Sequence changes in a nanobody against a DUF3037 protein

The target was a bacterial DUF3037 domain-containing protein.

Target sequence: MHTYDYAIVRLVPRVERGEFINAGVIVSCKTAGYLRAKVAFDESRFAALAPKADPHDLRAALLSIPAICEGGEAAGPLRHLSSRERFDWLVAPRSSSLQVSPVHTGRCTDLSLALDKLFDRMVAVSA

Starting nanobody, numbered sequentially rather than by an antibody scheme: QVQLVESGGGMVQPGGSLRLSCAASGFTFSDYFMSWVRRAPGKGPEWVSTILAITGKAYYADSVKGRFTISRDNAKNTLYLQMNSLKPEDTALYYCARESEAEGPPGDGSHWGQGTQVTVSS

All structures and binding outcomes described here were computed, and none was measured.

(1) The change S100D, in CDR3 of the starting nanobody, was predicted to be advantageous, and this mutant became the parent for the next. Serine and aspartate alike only grazed target R121, and the gains appeared nearby. Binder A102 settled against R121, while binder E103 formed a backbone hydrogen bond to target Y4 and a hydrogen bond to target Y6. The aspartate may therefore have acted indirectly, by favoring a different loop shape.

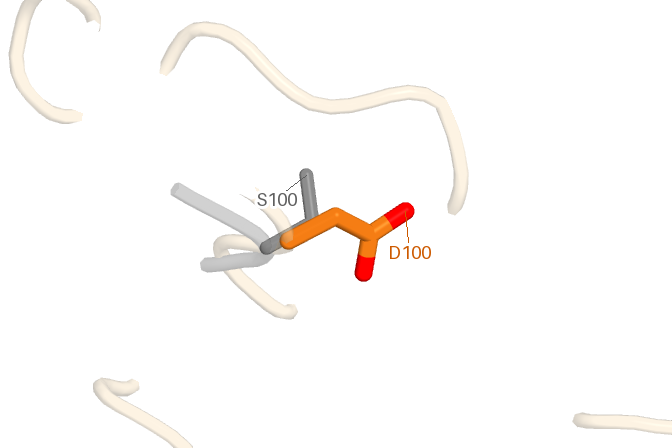
Close-up of S100D, with the old side chain gray and the new one orange; target residues, otherwise blue, are too distant to appear. In every panel, a dashed line is a polar contact in that particular model; the text goes by what most predictions agree on, which may be fewer bonds.

(2) With I54G in CDR2, the nanobody was predicted to bind far worse, and the parent was kept. Isoleucine had rested against target D120, A124 and V125, whereas glycine retained only the backbone hydrogen bond to D120. Binder A53 also lost its bond to D120, and binder F33 its contact with target R121. Removing the side chain probably both uncovered a hydrophobic patch and loosened CDR2.

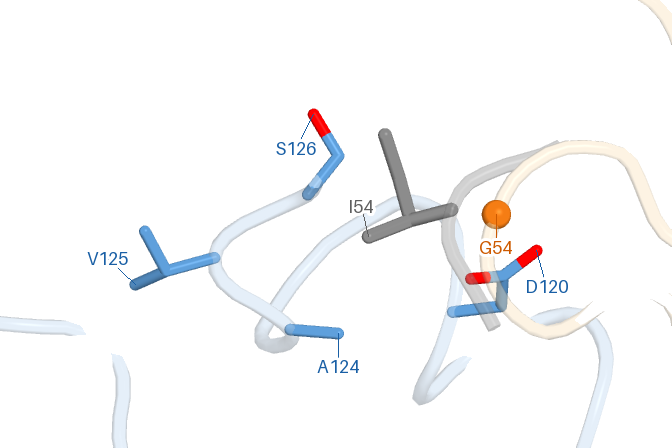
I54G, shown with target D120, A124, V125 and S126.

(3) The CDR3 change E103I was predicted to be damaging and was not retained. Glutamate had lain against target Y6 and hydrogen-bonded to it, with backbone bonds to target Y4 and R107 as well. Isoleucine replaced this network with nonpolar contacts to target Y4, Y6 and L118, which apparently could not compensate for the lost bonds to the target's strands.

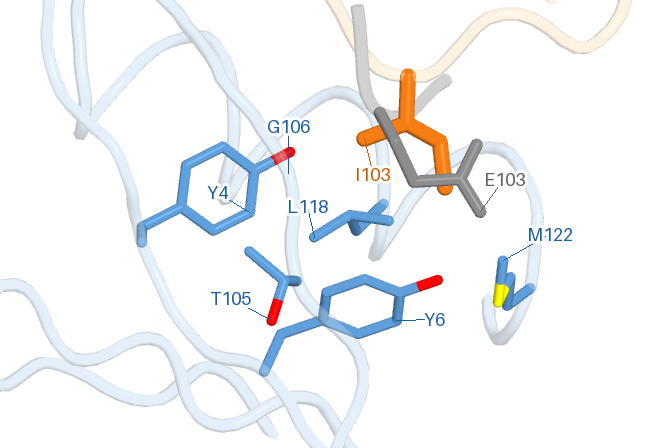
E103I among target Y4, Y6, T105, G106, L118 and M122.

(4) The P105G mutant, also in CDR3, was predicted to bind worse, leaving the parent in place. Proline had contacted target M1 and R107, but glycine merely brushed target K117. Binder E103 lost its hold on target Y4 and Y6 too. Proline restricts the backbone, so its ring may have helped position the preceding residues.

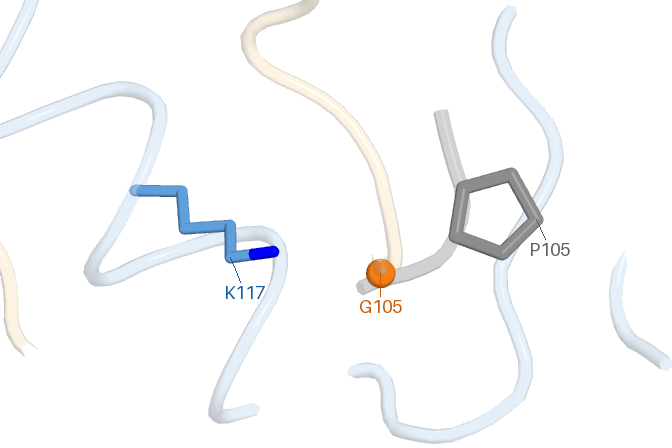
P105G near target K117, with the old binder superimposed on the new pose.

(5) Combining F33S in CDR1 with E103D and P105S in CDR3 was predicted to be severely damaging, and all three were dropped. The phenylalanine ring had covered target K117, D120 and R121, while serine scarcely reached D120. The shorter acid at 103 contacted target G106 but made none of glutamate's hydrogen bonds, and S105 only skimmed target M1 and T109. Every changed site lost interactions, so no single change could be blamed.

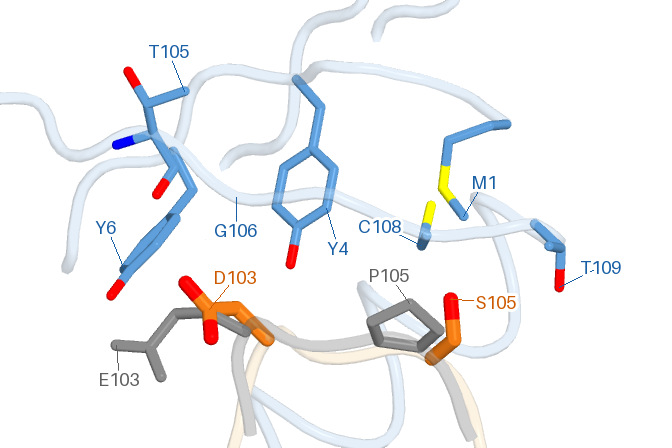
E103D and P105S, with target residues including M1, Y4, Y6, G106 and T109.

(6) A mutant carrying E99Y and E103L, both in CDR3, was predicted to bind far worse and was discarded. In the parent, E99 formed a salt bridge with target K117, and E103 bonded to target Y4, Y6 and R107. The mutant could not be placed reliably on the target, so its contacts were unknown. Loss of both carboxylates was a plausible cause, although their effects could not be separated.

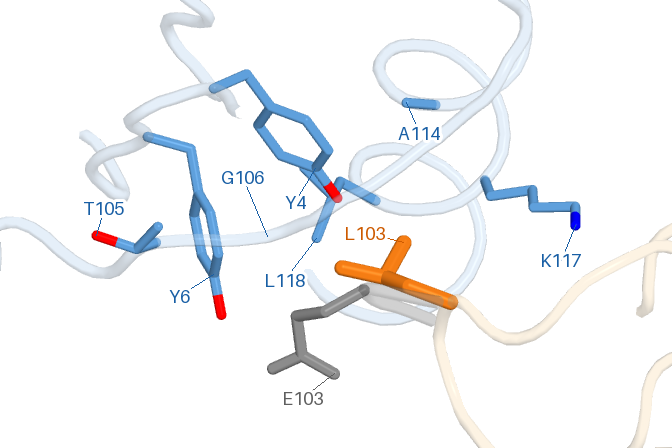
E103L, with target residues including Y4, Y6, K117 and L118.

(7) For A102E in CDR3, the prediction was worse binding, and the parent stood. The alanine methyl group had fitted against target R121, whereas glutamate made only marginal contact with target L118 and R121. Binder F33 also lost R121, and binder E103 lost its bonds to target Y4 and Y6. No salt bridge formed despite the nearby arginine, suggesting that fit mattered more here than complementary charge.

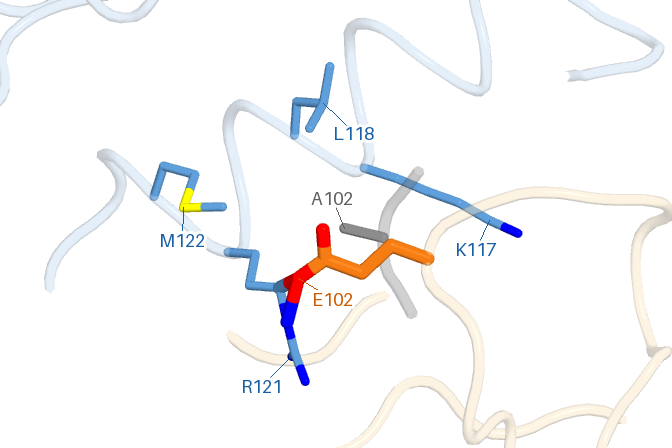
A102E beside target K117, L118, R121 and M122.

(8) Together, T55S in CDR2 and A102G in CDR3 were predicted to be damaging, and neither was kept. Serine preserved both of threonine's hydrogen bonds to target D120, but glycine gave up most of alanine's contact with target R121. Although binder E101 moved against R121, binder I54 lost target V125 and binder E103 lost its bonds to target Y4 and Y6. Each change removed a methyl group, and either could have loosened the fit.

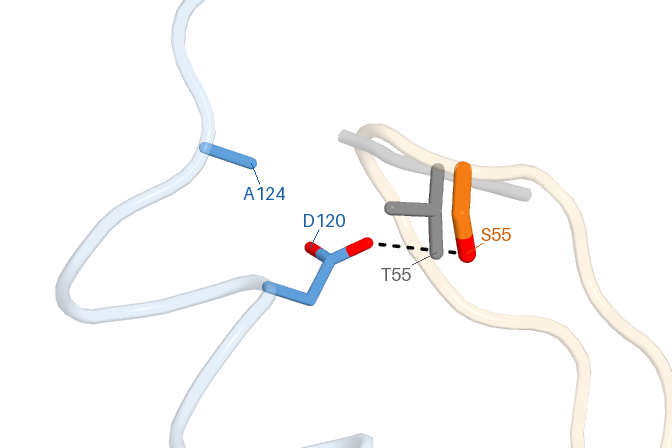
T55S, shown with target D120 and A124.

(9) The CDR3 mutant E101W was predicted to bind worse and was set aside. Glutamate had hardly engaged target K117, while tryptophan lay against both K117 and R121. However, the nanobody shifted on the target, and binder E103 lost its interactions with target Y4 and Y6. The large ring seemed to gain contact with the helix at the expense of the strands.

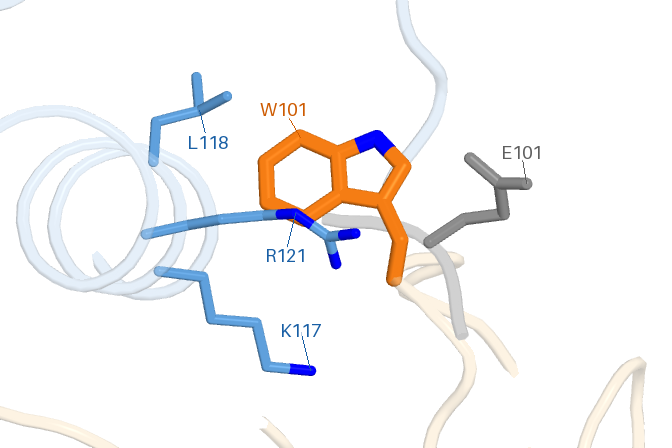
E101W next to target K117, L118 and R121.

(10) Pairing I54L in CDR2 with P105A in CDR3 gave a mutant predicted to bind far worse, so the parent remained. Leucine still contacted target A124 and V125 and kept the backbone bond to target D120, but no longer rested against that residue. Alanine lost proline's contacts with target M1 and R107 and only grazed target T109. Binder A53 lost its bond to D120, and binder E103 disengaged from target Y6. Either loop could have contributed to the decline.

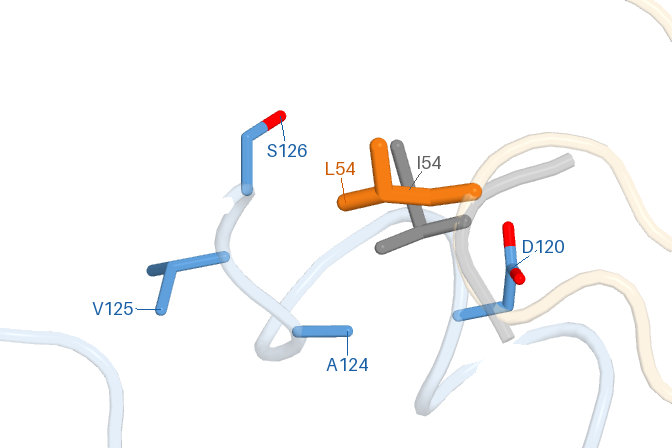
I54L alongside target D120, A124, V125 and S126.

(11) The combination of F33Y in CDR1 with E101Q and D108Q in CDR3 was predicted to be highly damaging and was rejected. F33 had sat against target K117, D120 and R121, whereas E101 had little target contact and D108 none that persisted. No dependable arrangement of the complex emerged, so contacts could not explain the result. Crowding by the added hydroxyl and removal of two negative charges were both possible causes.

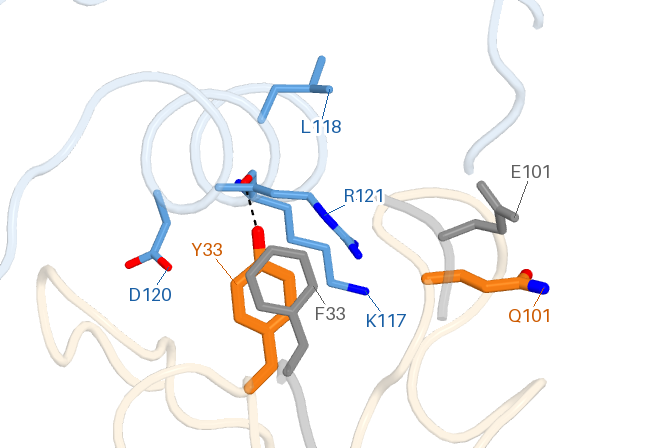
F33Y and E101Q, with target K117, L118, D120 and R121.

(12) With Y59W in CDR2 and G104D in CDR3, the nanobody was predicted to bind better and became the new parent. Like tyrosine, tryptophan contacted target L113 and D116 and hydrogen-bonded to D116, but its larger ring also reached target S112. Aspartate kept glycine's backbone bond to target K117 and added a salt bridge to target R107 and a hydrogen bond to that residue's backbone. Both changes extended existing interactions, though neither was tested alone.

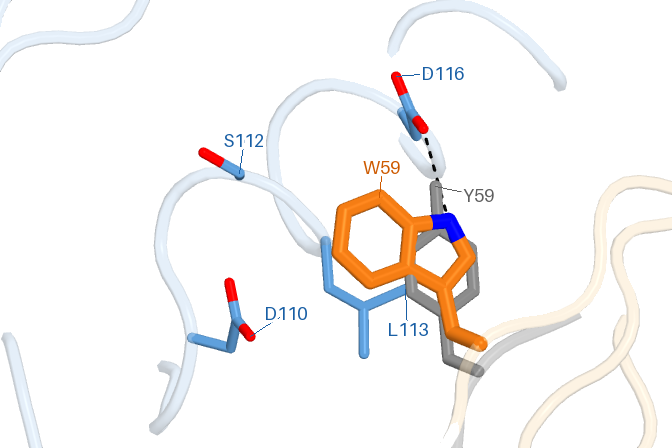
Y59W, shown with target D110, S112, L113 and D116.

(13) A mutant combining F33L in CDR1, G56T in CDR2 and D100E in CDR3 was predicted to bind far worse than the new parent and was dropped. Leucine retained target K117 but lost D120 and R121. Position 56 stayed at the margin of D120, and E100 gained a backbone bond to R121. Elsewhere in CDR3, A102 exchanged target R121 for L118, E103 traded its backbone bonds to target Y4 and R107 for one to K117, and D104 bonded to target T109. The missing aromatic ring, the rearranged loop or both may have been responsible.

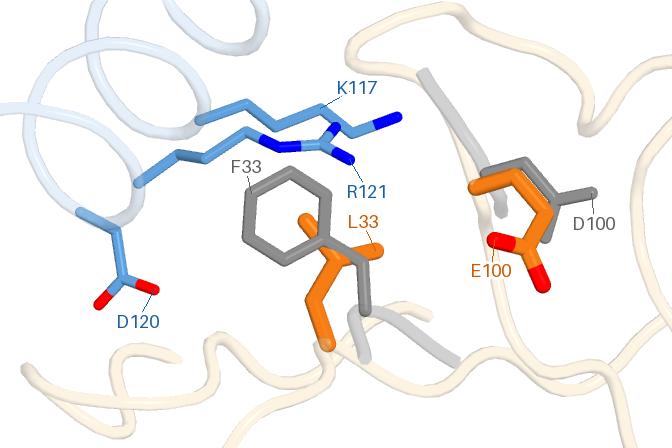
F33L and D100E near target K117, D120 and R121.

(14) The CDR2 changes I54V, G56R and K57R were jointly predicted to be advantageous, and all passed into the parent. Valine, β-branched like isoleucine, preserved the contacts with target D120, A124 and V125. R56 had as little contact with D120 as glycine had. R57 maintained lysine's close contact and salt bridge with target D116, although it approached the like charge of target K38. These contacts did not explain the gain, but extra positive charge near the two target aspartates may have helped.

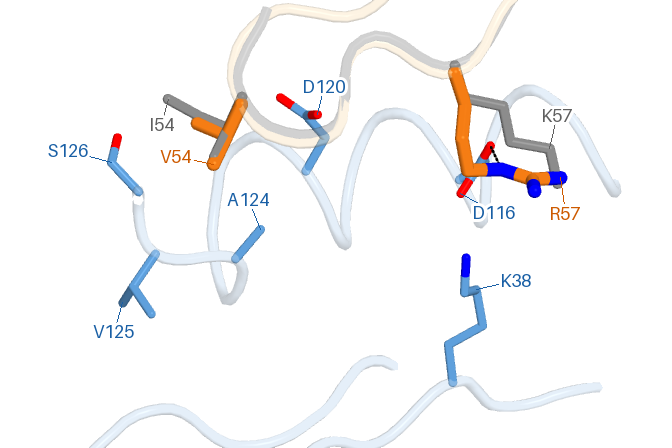
I54V and K57R, with target residues including K38, D116, D120, A124 and V125.

(15) On its own, E99V in CDR3 was predicted to be severely damaging, and glutamate was retained. The salt bridge to target K117 disappeared, leaving valine in faint contact with target R121. Binder framework residue W47 lost target L113, and binder E103 lost target Y6. New contacts from binder T55 to target F119 and binder D104 to target C108 did not compensate, suggesting that the charge pair helped anchor the wider interface.

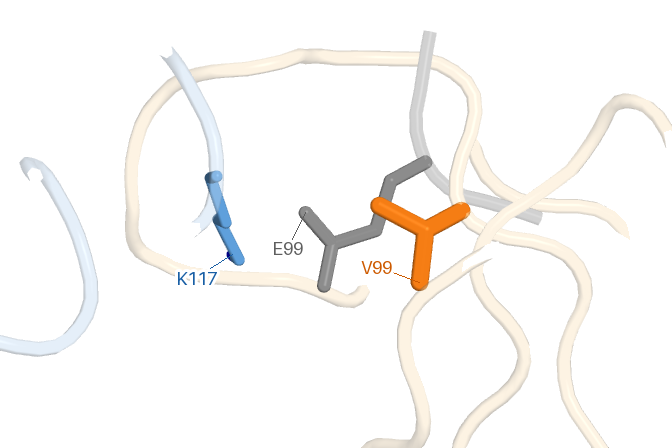
E99V beside target K117.

(16) The CDR2 mutant L52F was predicted to bind far worse and did not replace the parent. Phenylalanine kept leucine's contacts with target D116, K117 and D120 and added target L113, but binder R57 no longer lay against D116. The larger ring may have crowded a snug site, although the contacts alone did not account for so large a decline.

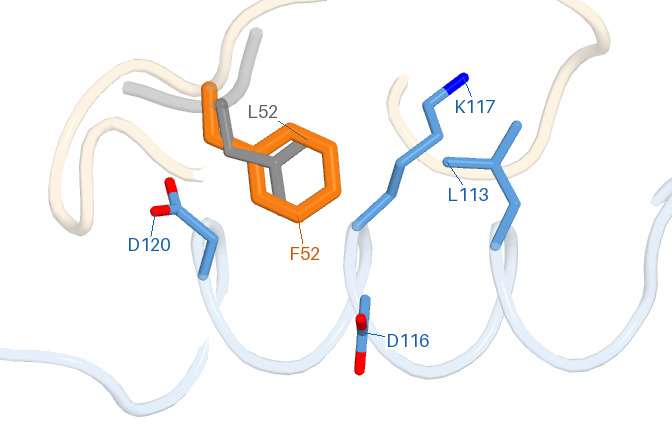
L52F among target L113, D116, K117 and D120.

The best design overall was mutant 14, which carried I54V, G56R, K57R, Y59W, S100D and G104D. It was predicted to bind far better than the starting nanobody, and its interface was modelled with confidence.

Final sequence: QVQLVESGGGMVQPGGSLRLSCAASGFTFSDYFMSWVRRAPGKGPEWVSTILAVTRRAWYADSVKGRFTISRDNAKNTLYLQMNSLKPEDTALYYCAREDEAEDPPGDGSHWGQGTQVTVSS

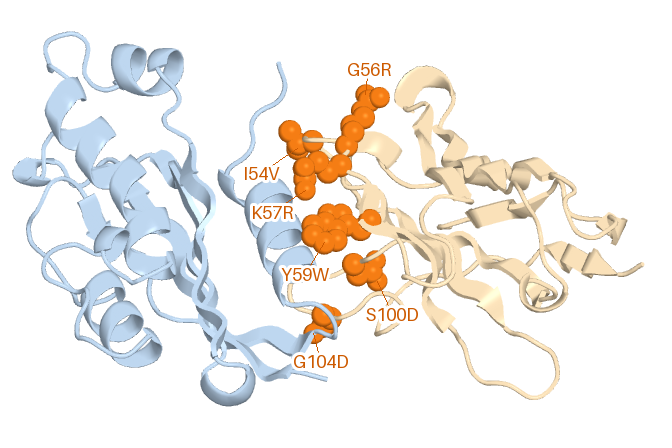
The whole final complex, with the target pale blue, the binder pale orange and side chains that differ from the start as orange spheres.

The predictions favored a binder that held both the target helix spanning S112 to R121 and the neighboring strands. Along the helix, this meant phenylalanine at binder position 33, leucine rather than a larger ring at 52, and aromatic residues at 47 and 59 against target L113. A β-branched hydrophobic residue at 54 covered target A124 and V125. The helix's charged residues each had polar partners: a basic residue at 57 for D116, glutamate at 99 for K117, and the binder backbone at 53 to 55, with the T55 hydroxyl, for D120.

At the strands, the predictions favored glutamate at binder position 103, bonded to target Y4, Y6 and R107 and flanked by alanine at 102 and proline at 105. Aspartate at 100 appeared to support this arrangement indirectly, and aspartates at 104 and 108 paired with target R107 in the final design. The predictions disfavored glycine at 54 or 105, hydrophobic replacements for the glutamates at 99 and 103, and added bulk at 52, 101 or 102. New contacts accompanied better predicted binding when the existing polar network survived, while many of the poorer mutants had lost the bonds made by binder E103.